The target was the copper chaperone CopZ from Actinomycetes.

Target sequence: MSTTNLHVQGLTCNHCVMTVTKAVAAVPGVSAVSIDLVPHGTSTVHVDGDEAQAADVTAAITAAGYSVTD

Starting nanobody, numbered sequentially along the chain: QVQLQESGGGLVQPGGSLRLSCAASGSISYILAMGWYRQVPGKERELVATIDDDGSTDFADSARGRFTISRGNAKNTVYLQMNNLKPEDTAVYYCWSLVEGELYSFTWGQGTQVTVSS

In silico complex, binder last:
Amino acid sequence: MSTTNLHVQGLTCNHCVMTVTKAVAAVPGVSAVSIDLVPHGTSTVHVDGDEAQAADVTAAITAAGYSVTD
Amino acid sequence: QVQLQESGGGLVQPGGSLRLSCAASGSISYILAMGWYRQVPGKERELVATIDDDGSTDFADSARGRFTISRGNAKNTVYLQMNNLKPEDTAVYYCWSLVEGELYSFTWGQGTQVTVSS
């Protein structure tokens, strides 16, 4: 299984985490999502899944209203 | 580490009802949300229902009005009541959870088969 790590700006609270996590979990091929929350900083979103494409995950997070860096 | 165990799936006739149960166990700090996905073989998974820690619920359009979701008193268990089932509801139903701990973790269980057929 592969893991994708994405750096996401703007996560501050439980609602932000829930929004991003639901959006990423809906992406085809995702088997798990975890988030290392750094409020007001750069949080790391860990995405597991062999078929999950980083571009699709990035698009899901951006559509939810949060910036992905790197 | 959170483990999810689904139960309650089975074979039912169109128009029938089933109640799915899911229990979370393991190292649980705080469950922010629980819910259900379903997957038909060869198709993408569909988010069916969500219940948050404050009791707010949300449903996919395909389930709205026919399904209800609730949590048990201990808040480590979630139930999906499925009414007026249709053949297109046939799928493997997965319980999922979002848990606040060292990391925020979203996982889902092994799944339970629901088959709606005459």
């Amino acid at each position: 299984m592969s893991t994708t790590n994405l750096h996401v700006q703007g996560l501050t609270c439980n609602h932000c985490v829930m929004t991003v996590t639901k959006a990423v979990a809906a992406v085809p091929g995702v088997s798990a999502v975890s988030i290392d929350l750094v409020p007001h900083g750069t949080s790391t979103v860990h995405v597991d899944g062999d078929e999950a494409q980083a571009a699709d995950v990035t698009a899901a997070i951006t559509a939810a209203g949060y910036s992905v860096t790197d | 580490q959170v483990q999810l165990q689904e139960s309650g799936g089975g074979l039912v006739q169109p128009g029938g009802s089933l109640r799915l149960s899911c229990a979370a166990s393991g190292s649980i700090s705080y469950i922010l949300a629980m819910g259900w996905y379903r997957q038909v073989p060869g198709k993408e998974r569909e988010l069916v229902a969500t219940i948050d820690d404050d009791g707010s619920t949300d449903f996919a359009d395909s389930a709205r009005g026919r399904f209800t979701i609730s949590r048990g008193n201990a808040k480590n268990t979630v139930y999906l009541q499925m009414n007026n089932l249709k053949p297109e509801d046939t799928a493997v139903y997965y319980c999922w959870s979002l848990v606040e701990g060292e990391l925020y973790s979203f996982t889902w269980g092994q799944g339970t088969q629901v088959t709606v057929s005459s």

All structures and outcomes here were computed, and no affinity was measured.

## Mutant 1

The binder with Leu32 to Ser, Thr50 to Val, Asp52 to Gly and Tyr104 to Phe was predicted to underperform the starting design. No reliable complex emerged. The changes removed Leu32's side chain from target Asn14 and Met18, Asp52's salt bridge to target Lys22, and the hydroxyl of Tyr104, a residue that had hydrogen-bonded to Asn14. Any of these losses could have mattered.

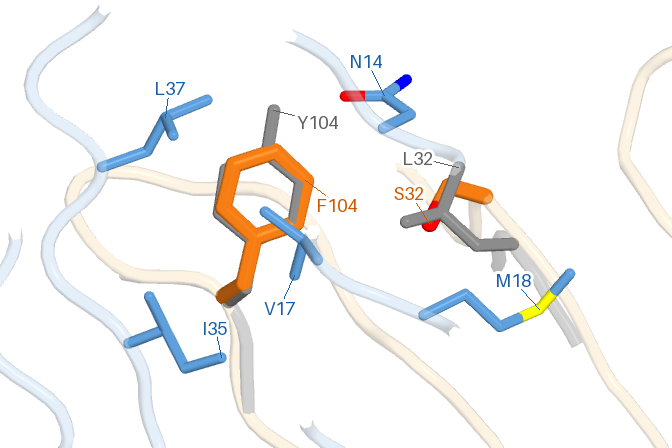
Tyr104 to Phe and Leu32 to Ser near target Asn14, Val17 and Met18, with old side chains gray, new ones orange and target residues blue. Throughout, dashed lines are the polar contacts of just the one model drawn; the text follows the consensus of the predictions, so the two can differ.

## Mutant 2

As a variant of the working design, still the starting sequence, Leu103 to Ser with Tyr104 to Met was a weaker predicted binder. Its placement was uncertain. In CDR3, Leu103 had lain along target residues 34 to 36, and Tyr104 against target Val17 and Leu37. A small serine and a flexible methionine probably covered this surface less well.

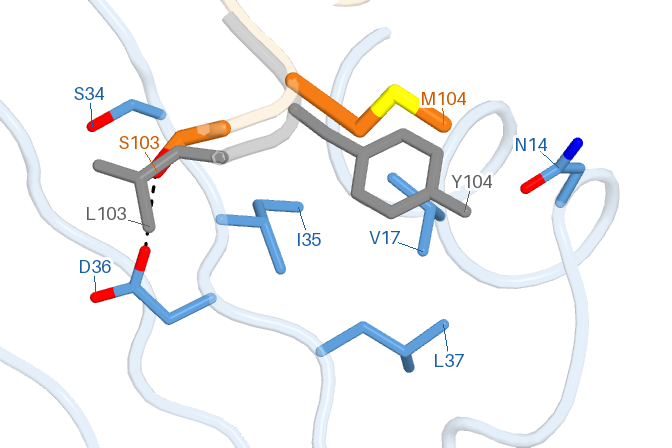
Tyr104 to Met and Leu103 to Ser near target Val17, Ile35, Asp36 and Leu37.

## Mutant 3

For Leu32, Leu98 and Tyr104 each to Arg, with Phe106 to Tyr, the computed verdict was a severely impaired binder. No dependable pose was found. Leu98 had rested on target Met18 and Thr21, and Phe106 on target Thr21, Ala25 and Val33. Burying charges on this largely nonpolar face was probably costly.

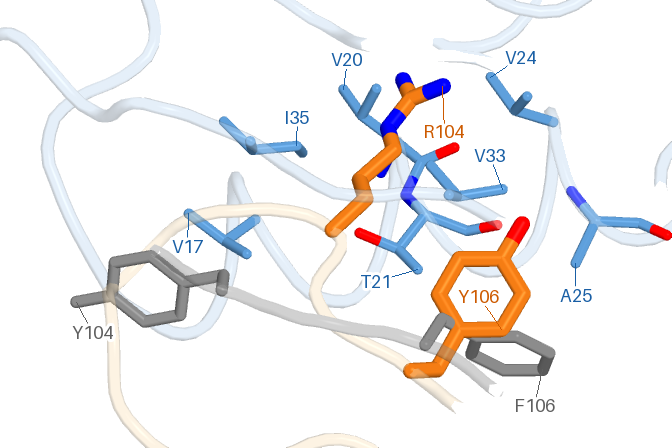
Phe106 to Tyr and Tyr104 to Arg, laid onto the earlier pose near target Val17, Thr21, Val33 and Ile35.

## Mutant 4

With Leu32 to Asn, Thr50 to Gln, Tyr104 to Asp and Phe106 to Val, predicted affinity worsened sharply. The binder could not be placed with confidence. Both aromatic rings that had covered the target's helix and neighboring strand were gone, and aspartate would be a poor partner for target Val17 and Leu37.

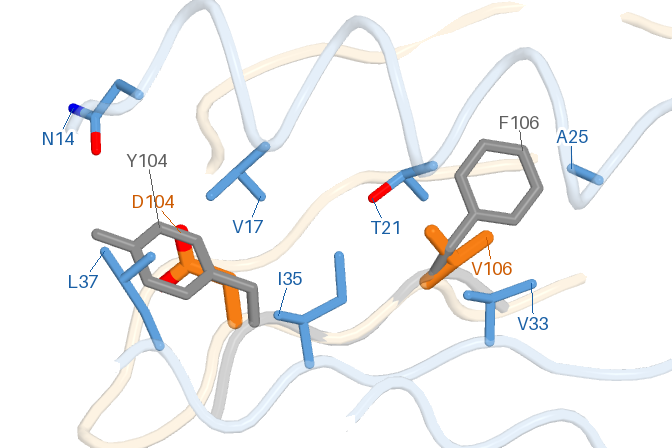
Tyr104 to Asp and Phe106 to Val, laid onto the earlier pose near target Val17, Thr21, Val33 and Leu37.

## Mutant 5

The binder with Asp52 to Tyr, Glu100 to Tyr, Glu102 to Ser and Leu103 to Thr fell short of the working design in the prediction. It had no trustworthy pose. The glutamates had made little or no contact, so losing Asp52's salt bridge or Leu103's packing seemed the likelier cause.

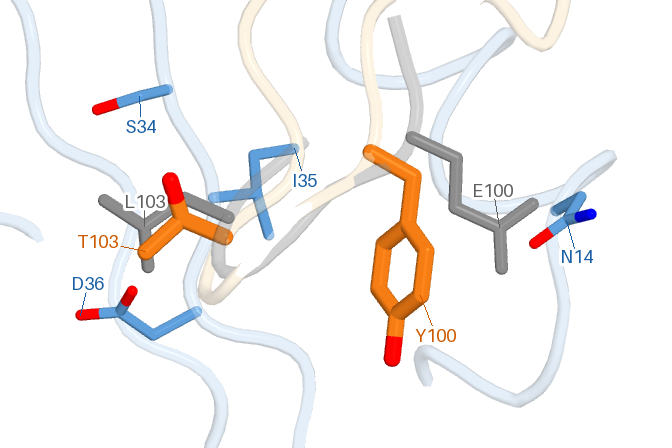
Leu103 to Thr and Glu100 to Tyr near target Asn14, Ser34, Ile35 and Asp36.

## Mutant 6

Asp52 to Glu with Phe106 to Met made a stronger predicted binder, which became the working design. Glu52 still touched target Met18 but lacked the salt bridge to Lys22. Met106 stayed against target Thr21 and Ala25 and kept the backbone hydrogen bond to Val33, though it no longer packed there. These contacts did not explain the gain.

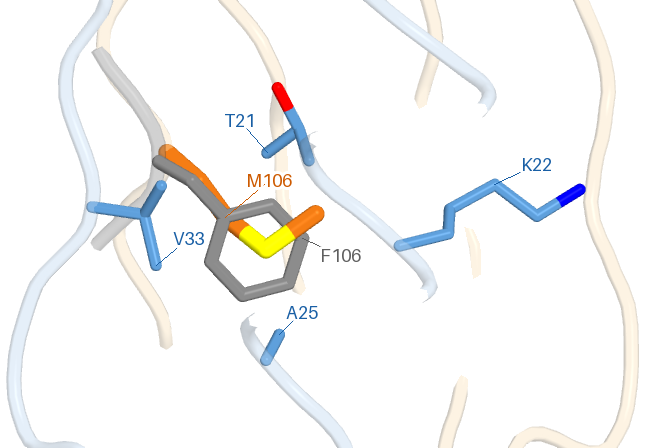
Phe106 to Met near target Thr21, Ala25 and Val33.

## Mutant 7

For Leu32 to Val, Glu100 to Leu, Leu103 to Arg and Ser105 to His, the computed verdict was an improved binder, and all four were carried forward. Arg103 formed a salt bridge with target Asp36, which leucine had merely touched, a plausible source of the gain. Val32 lost target Met18, Leu100 made no lasting contact, and His105 only grazed the strand. Nearby, Thr50 now reached target Lys22, and Leu98 target Val17.

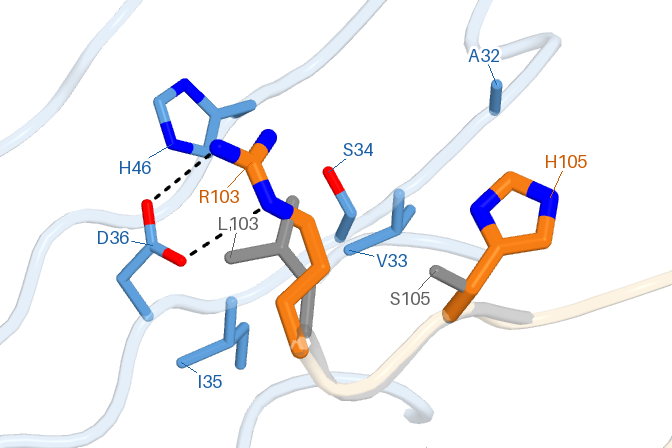
Leu103 to Arg and Ser105 to His near target Val33, Ser34, Asp36 and His46.

## Mutant 8

With Ala33 to Gly, Asp58 to Glu, Leu100 to Lys and Met106 to Phe, predicted affinity held about level, and the working design stayed. The longer Glu58 formed a salt bridge with target Lys22, and Phe106 added packing on Lys22 and Val33. Gly33 nearly let go of target Met18, which Val32 and Trp96 now met, while Lys100 only brushed target Asn14. The added contacts brought no net benefit.

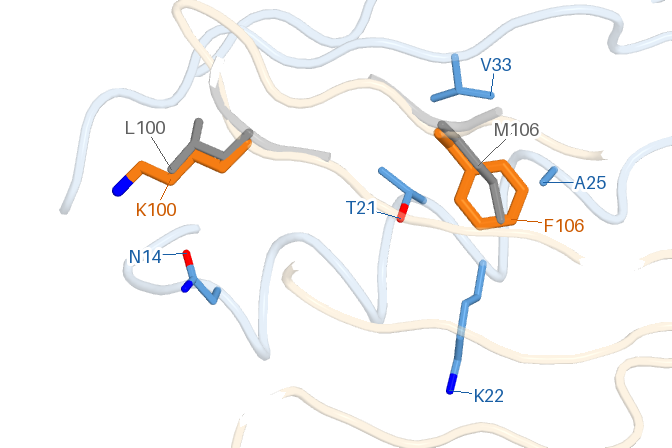
Met106 to Phe and Leu100 to Lys near target Asn14, Thr21, Lys22 and Val33.

## Mutant 9

The binder with Val32 to Ile, Glu52 to Asp, His105 to Arg and Met106 to Phe was predicted to trail the working design. There, Glu52 hydrogen-bonded to target His15 and lay against Met18. Asp52, one carbon shorter, did neither, which may have outweighed Phe106's extra packing on target Val33. Contacts at 32 and 105 changed little.

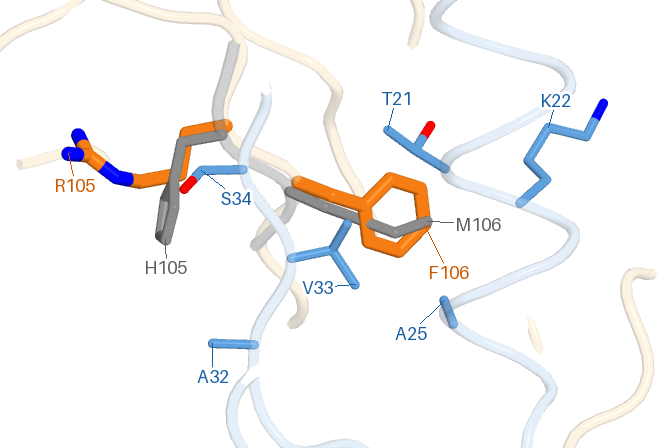
Met106 to Phe and His105 to Arg near target Thr21, Ala25, Val33 and Ser34.

## Mutant 10

Val32 to Leu, Ala33 to Gly, Glu102 to Thr and Met106 to Phe together made a weaker predicted binder. Phe106 again added target Val33, and Trp96 met target Met18 as Gly33 withdrew. However, Thr50 lost its packing on target Lys22, and Tyr104 its packing on Asn14. Small shifts around the interface may have been responsible.

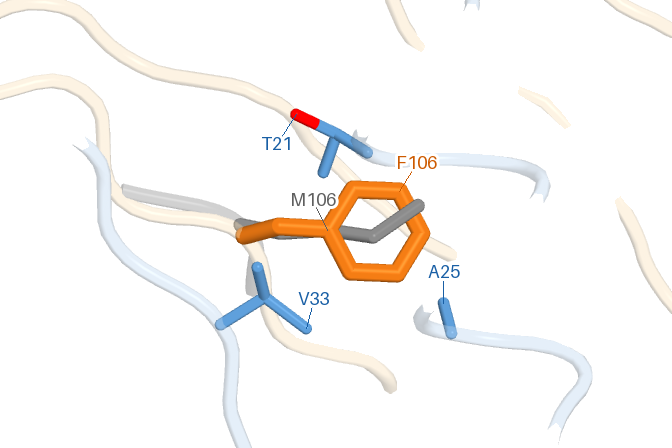
Met106 to Phe near target Thr21, Ala25 and Val33.

## Mutant 11

For Tyr30 to Glu, Trp96 to Arg, Arg103 to Thr and Tyr104 to Arg, the computed verdict was a greatly impaired binder. No credible complex formed. Threonine could not keep the salt bridge to target Asp36, Tyr104's ring was lost, and arginine at 96 would probably repel target Lys22, on which the tryptophan had rested.

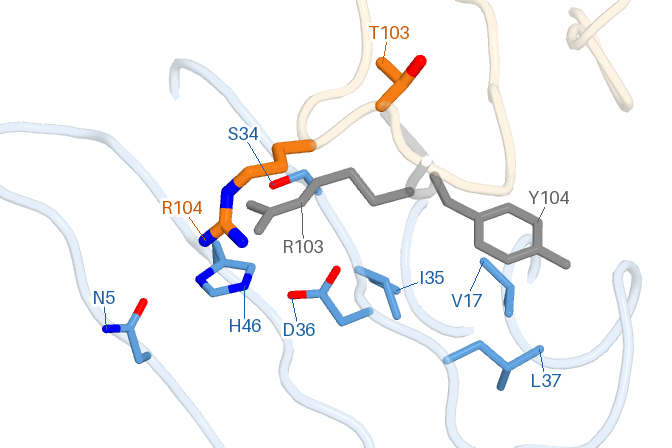
Tyr104 to Arg and Arg103 to Thr, laid onto the earlier pose near target Val17, Ile35, Asp36 and Leu37.

## Mutant 12

With Val32 to Tyr, Thr50 to Gln, Leu98 to His and His105 to Arg, predicted affinity dropped steeply. The pose was unresolved. Leu98 had fitted among target Val17, Met18 and Thr21, where a polar ring may have been unwelcome. Thr50's hydrogen bond to target Lys22 was also at risk.

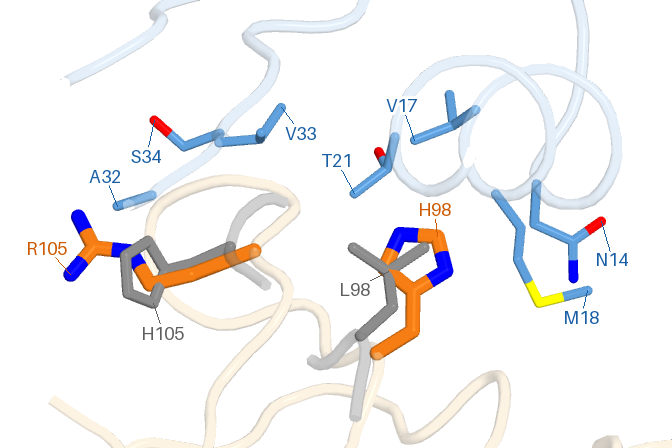
Leu98 to His and His105 to Arg near target Val17, Met18, Thr21 and Ser34.

## Mutant 13

The binder with Ser29 to Asp, Ala33 to Gly, Asp58 to Glu and Glu102 to Gly was predicted to outbind the working design and replaced it. Glu58 paired with target Lys22, although Leu47's packing and Thr50's hydrogen bond there were lost. Trp96 settled onto target Met18 and Thr21, perhaps using room left by Gly33, and Tyr104 gained packing on target Ile35. Since Gly33 and Glu58 had brought no gain in mutant 8, the accompanying changes probably mattered, although neither 29 nor 102 made steady contact.

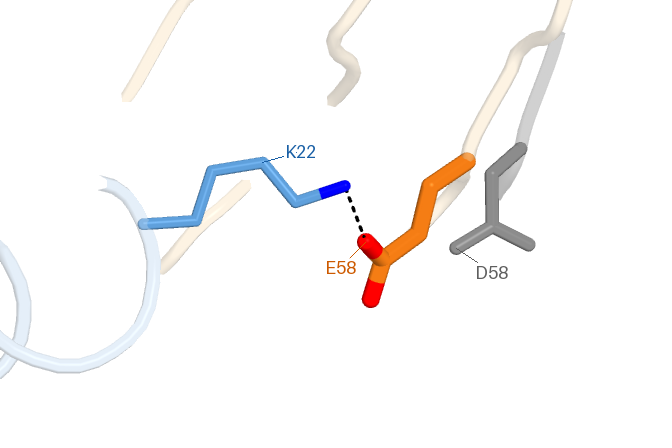
Asp58 to Glu near target Lys22.

## Mutant 14

As a variant of the new working design, Leu98 to Gln with Arg103 to Leu was a much weaker predicted binder. Gln98 hydrogen-bonded to target Thr21 but abandoned Val17 and Met18. Leu103 lay on target Ile35 and Asp36, without arginine's salt bridge to Asp36 or hydrogen bond to His46. The new hydrogen bond was apparently poor compensation.

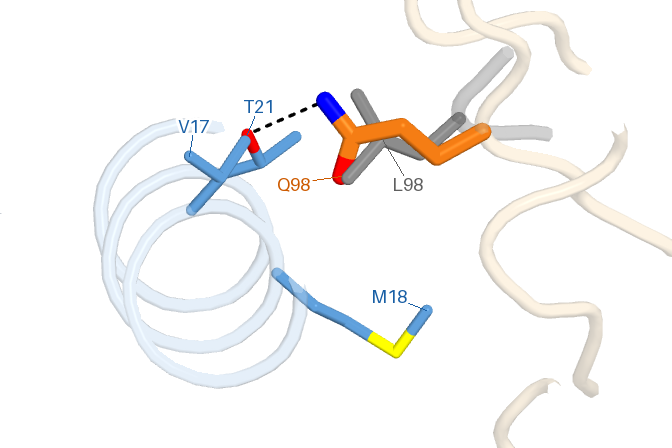
Leu98 to Gln near target Val17, Met18 and Thr21.

## Mutant 15

For Glu52 to Arg, Asp53 to Gly, Glu58 to Ile and Tyr104 to Trp, the computed verdict was a badly impaired binder. It adopted a different pose, with Arg52 and Ile58 near target Thr62 and Trp104 against target Thr19, Lys22, Ala23 and Ala64. The three CDR2 acids had engaged target His15, Asn14 and Lys22, so their removal may have helped dislodge it.

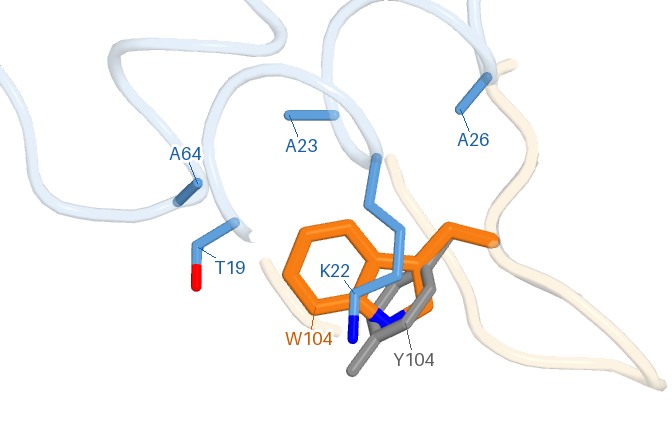
Tyr104 to Trp near target Thr19, Lys22, Ala23 and Ala64, with the old binder laid onto the new pose.

## Mutant 16

With Tyr30 to Arg, Asp53 to Ser, Leu98 to Phe and Arg103 to Leu, predicted affinity worsened greatly. Ser53 lost the hydrogen bond to target Asn14, and Leu103 the polar links to target Asp36 and His46. Phe98 touched the same residues as leucine, but Trp96 left target Thr21, possibly crowded by the larger ring.

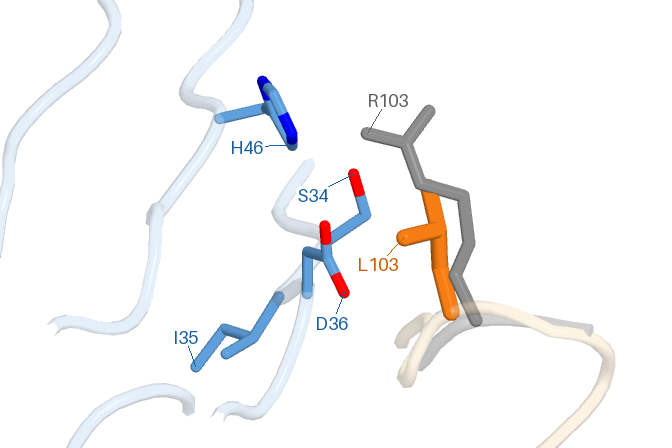
Arg103 to Leu near target Ser34, Ile35, Asp36 and His46.

## Mutant 17

The binder with Asp29 to Ser, Glu52 to Tyr, Arg103 to Leu and His105 to Ser was predicted to underperform the working design. Tyr52 traded a hydrogen bond to target His15 for one to Lys22. Leu103 again lacked the salt bridge, and Ser105 lost histidine's hydrogen bond to target Ser34. The decline was milder than in mutants 14 and 16, suggesting that Leu103 was not their only handicap.

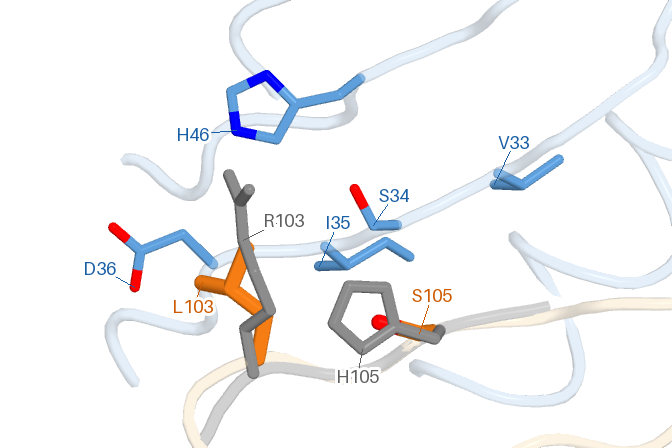
Arg103 to Leu and His105 to Ser near target Ser34, Asp36 and His46.

## Mutant 18

Val32 to Ile, Ile51 to Thr, Tyr104 to Lys and Met106 to Leu made a far weaker predicted binder. No convincing pose remained. Lysine probably could not replace a ring lying against target Asn14, Val17, Ile35 and Leu37, although the other changes may have contributed.

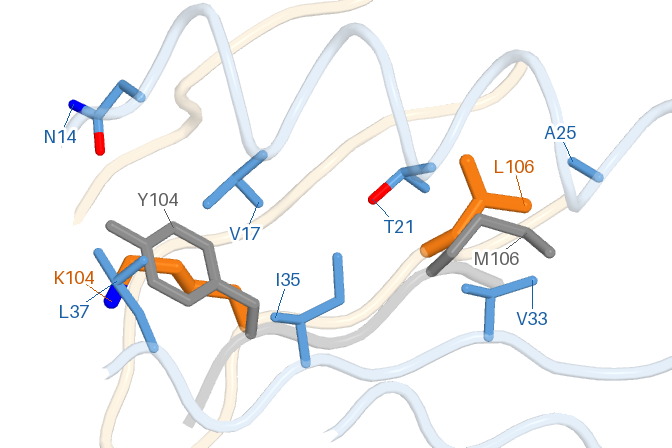
Tyr104 to Lys and Met106 to Leu near target Val17, Thr21, Val33 and Ile35.

## What the predictions favored

Mutant 13, which also carried the changes of mutants 6 and 7, was the best design. It was predicted to bind far better than the start, with moderate confidence in its interface.

Final sequence: QVQLQESGGGLVQPGGSLRLSCAASGSIDYIVGMGWYRQVPGKERELVATIEDDGSTEFADSARGRFTISRGNAKNTVYLQMNNLKPEDTAVYYCWSLVLGGRYHMTWGQGTQVTVSS

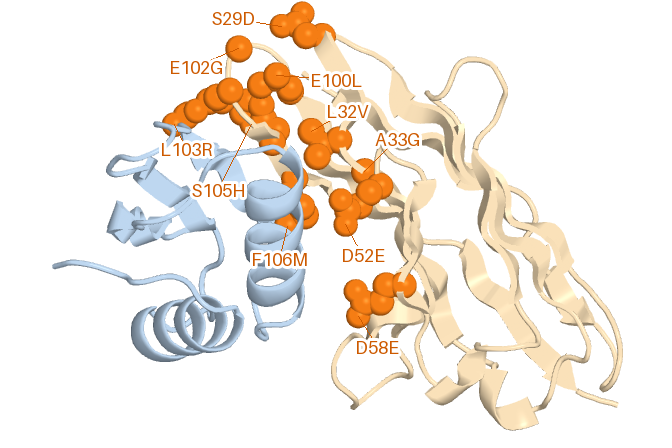
The final complex, with the target pale blue, the binder pale orange and side chains that differ from the start as orange spheres.

The predictions favored a CDR3 paired with the target's strand through backbone hydrogen bonds, Tyr104 to Ile35 and Met106 to Val33. Binder Trp96, Leu98 and Met106 supplied nonpolar cover for the helix from Val17 to Ala25, while framework Tyr37, Arg45 and Trp108 held its far end and the following loop.

Around this core, they favored matched polar partners: binder Arg103 for target Asp36 and His46, His105 for Ser34, Glu58 for Lys22, Glu52 for His15 and Asp53 for Asn14. Because changes always came in groups, each preference remained an inference.

The changes to avoid were replacing Tyr104 or Leu98, which always accompanied a predicted decline, putting charges into the nonpolar core, and stripping away Arg103 or the CDR2 acids. Restoring Phe106 added contacts but never gave a better predicted binder.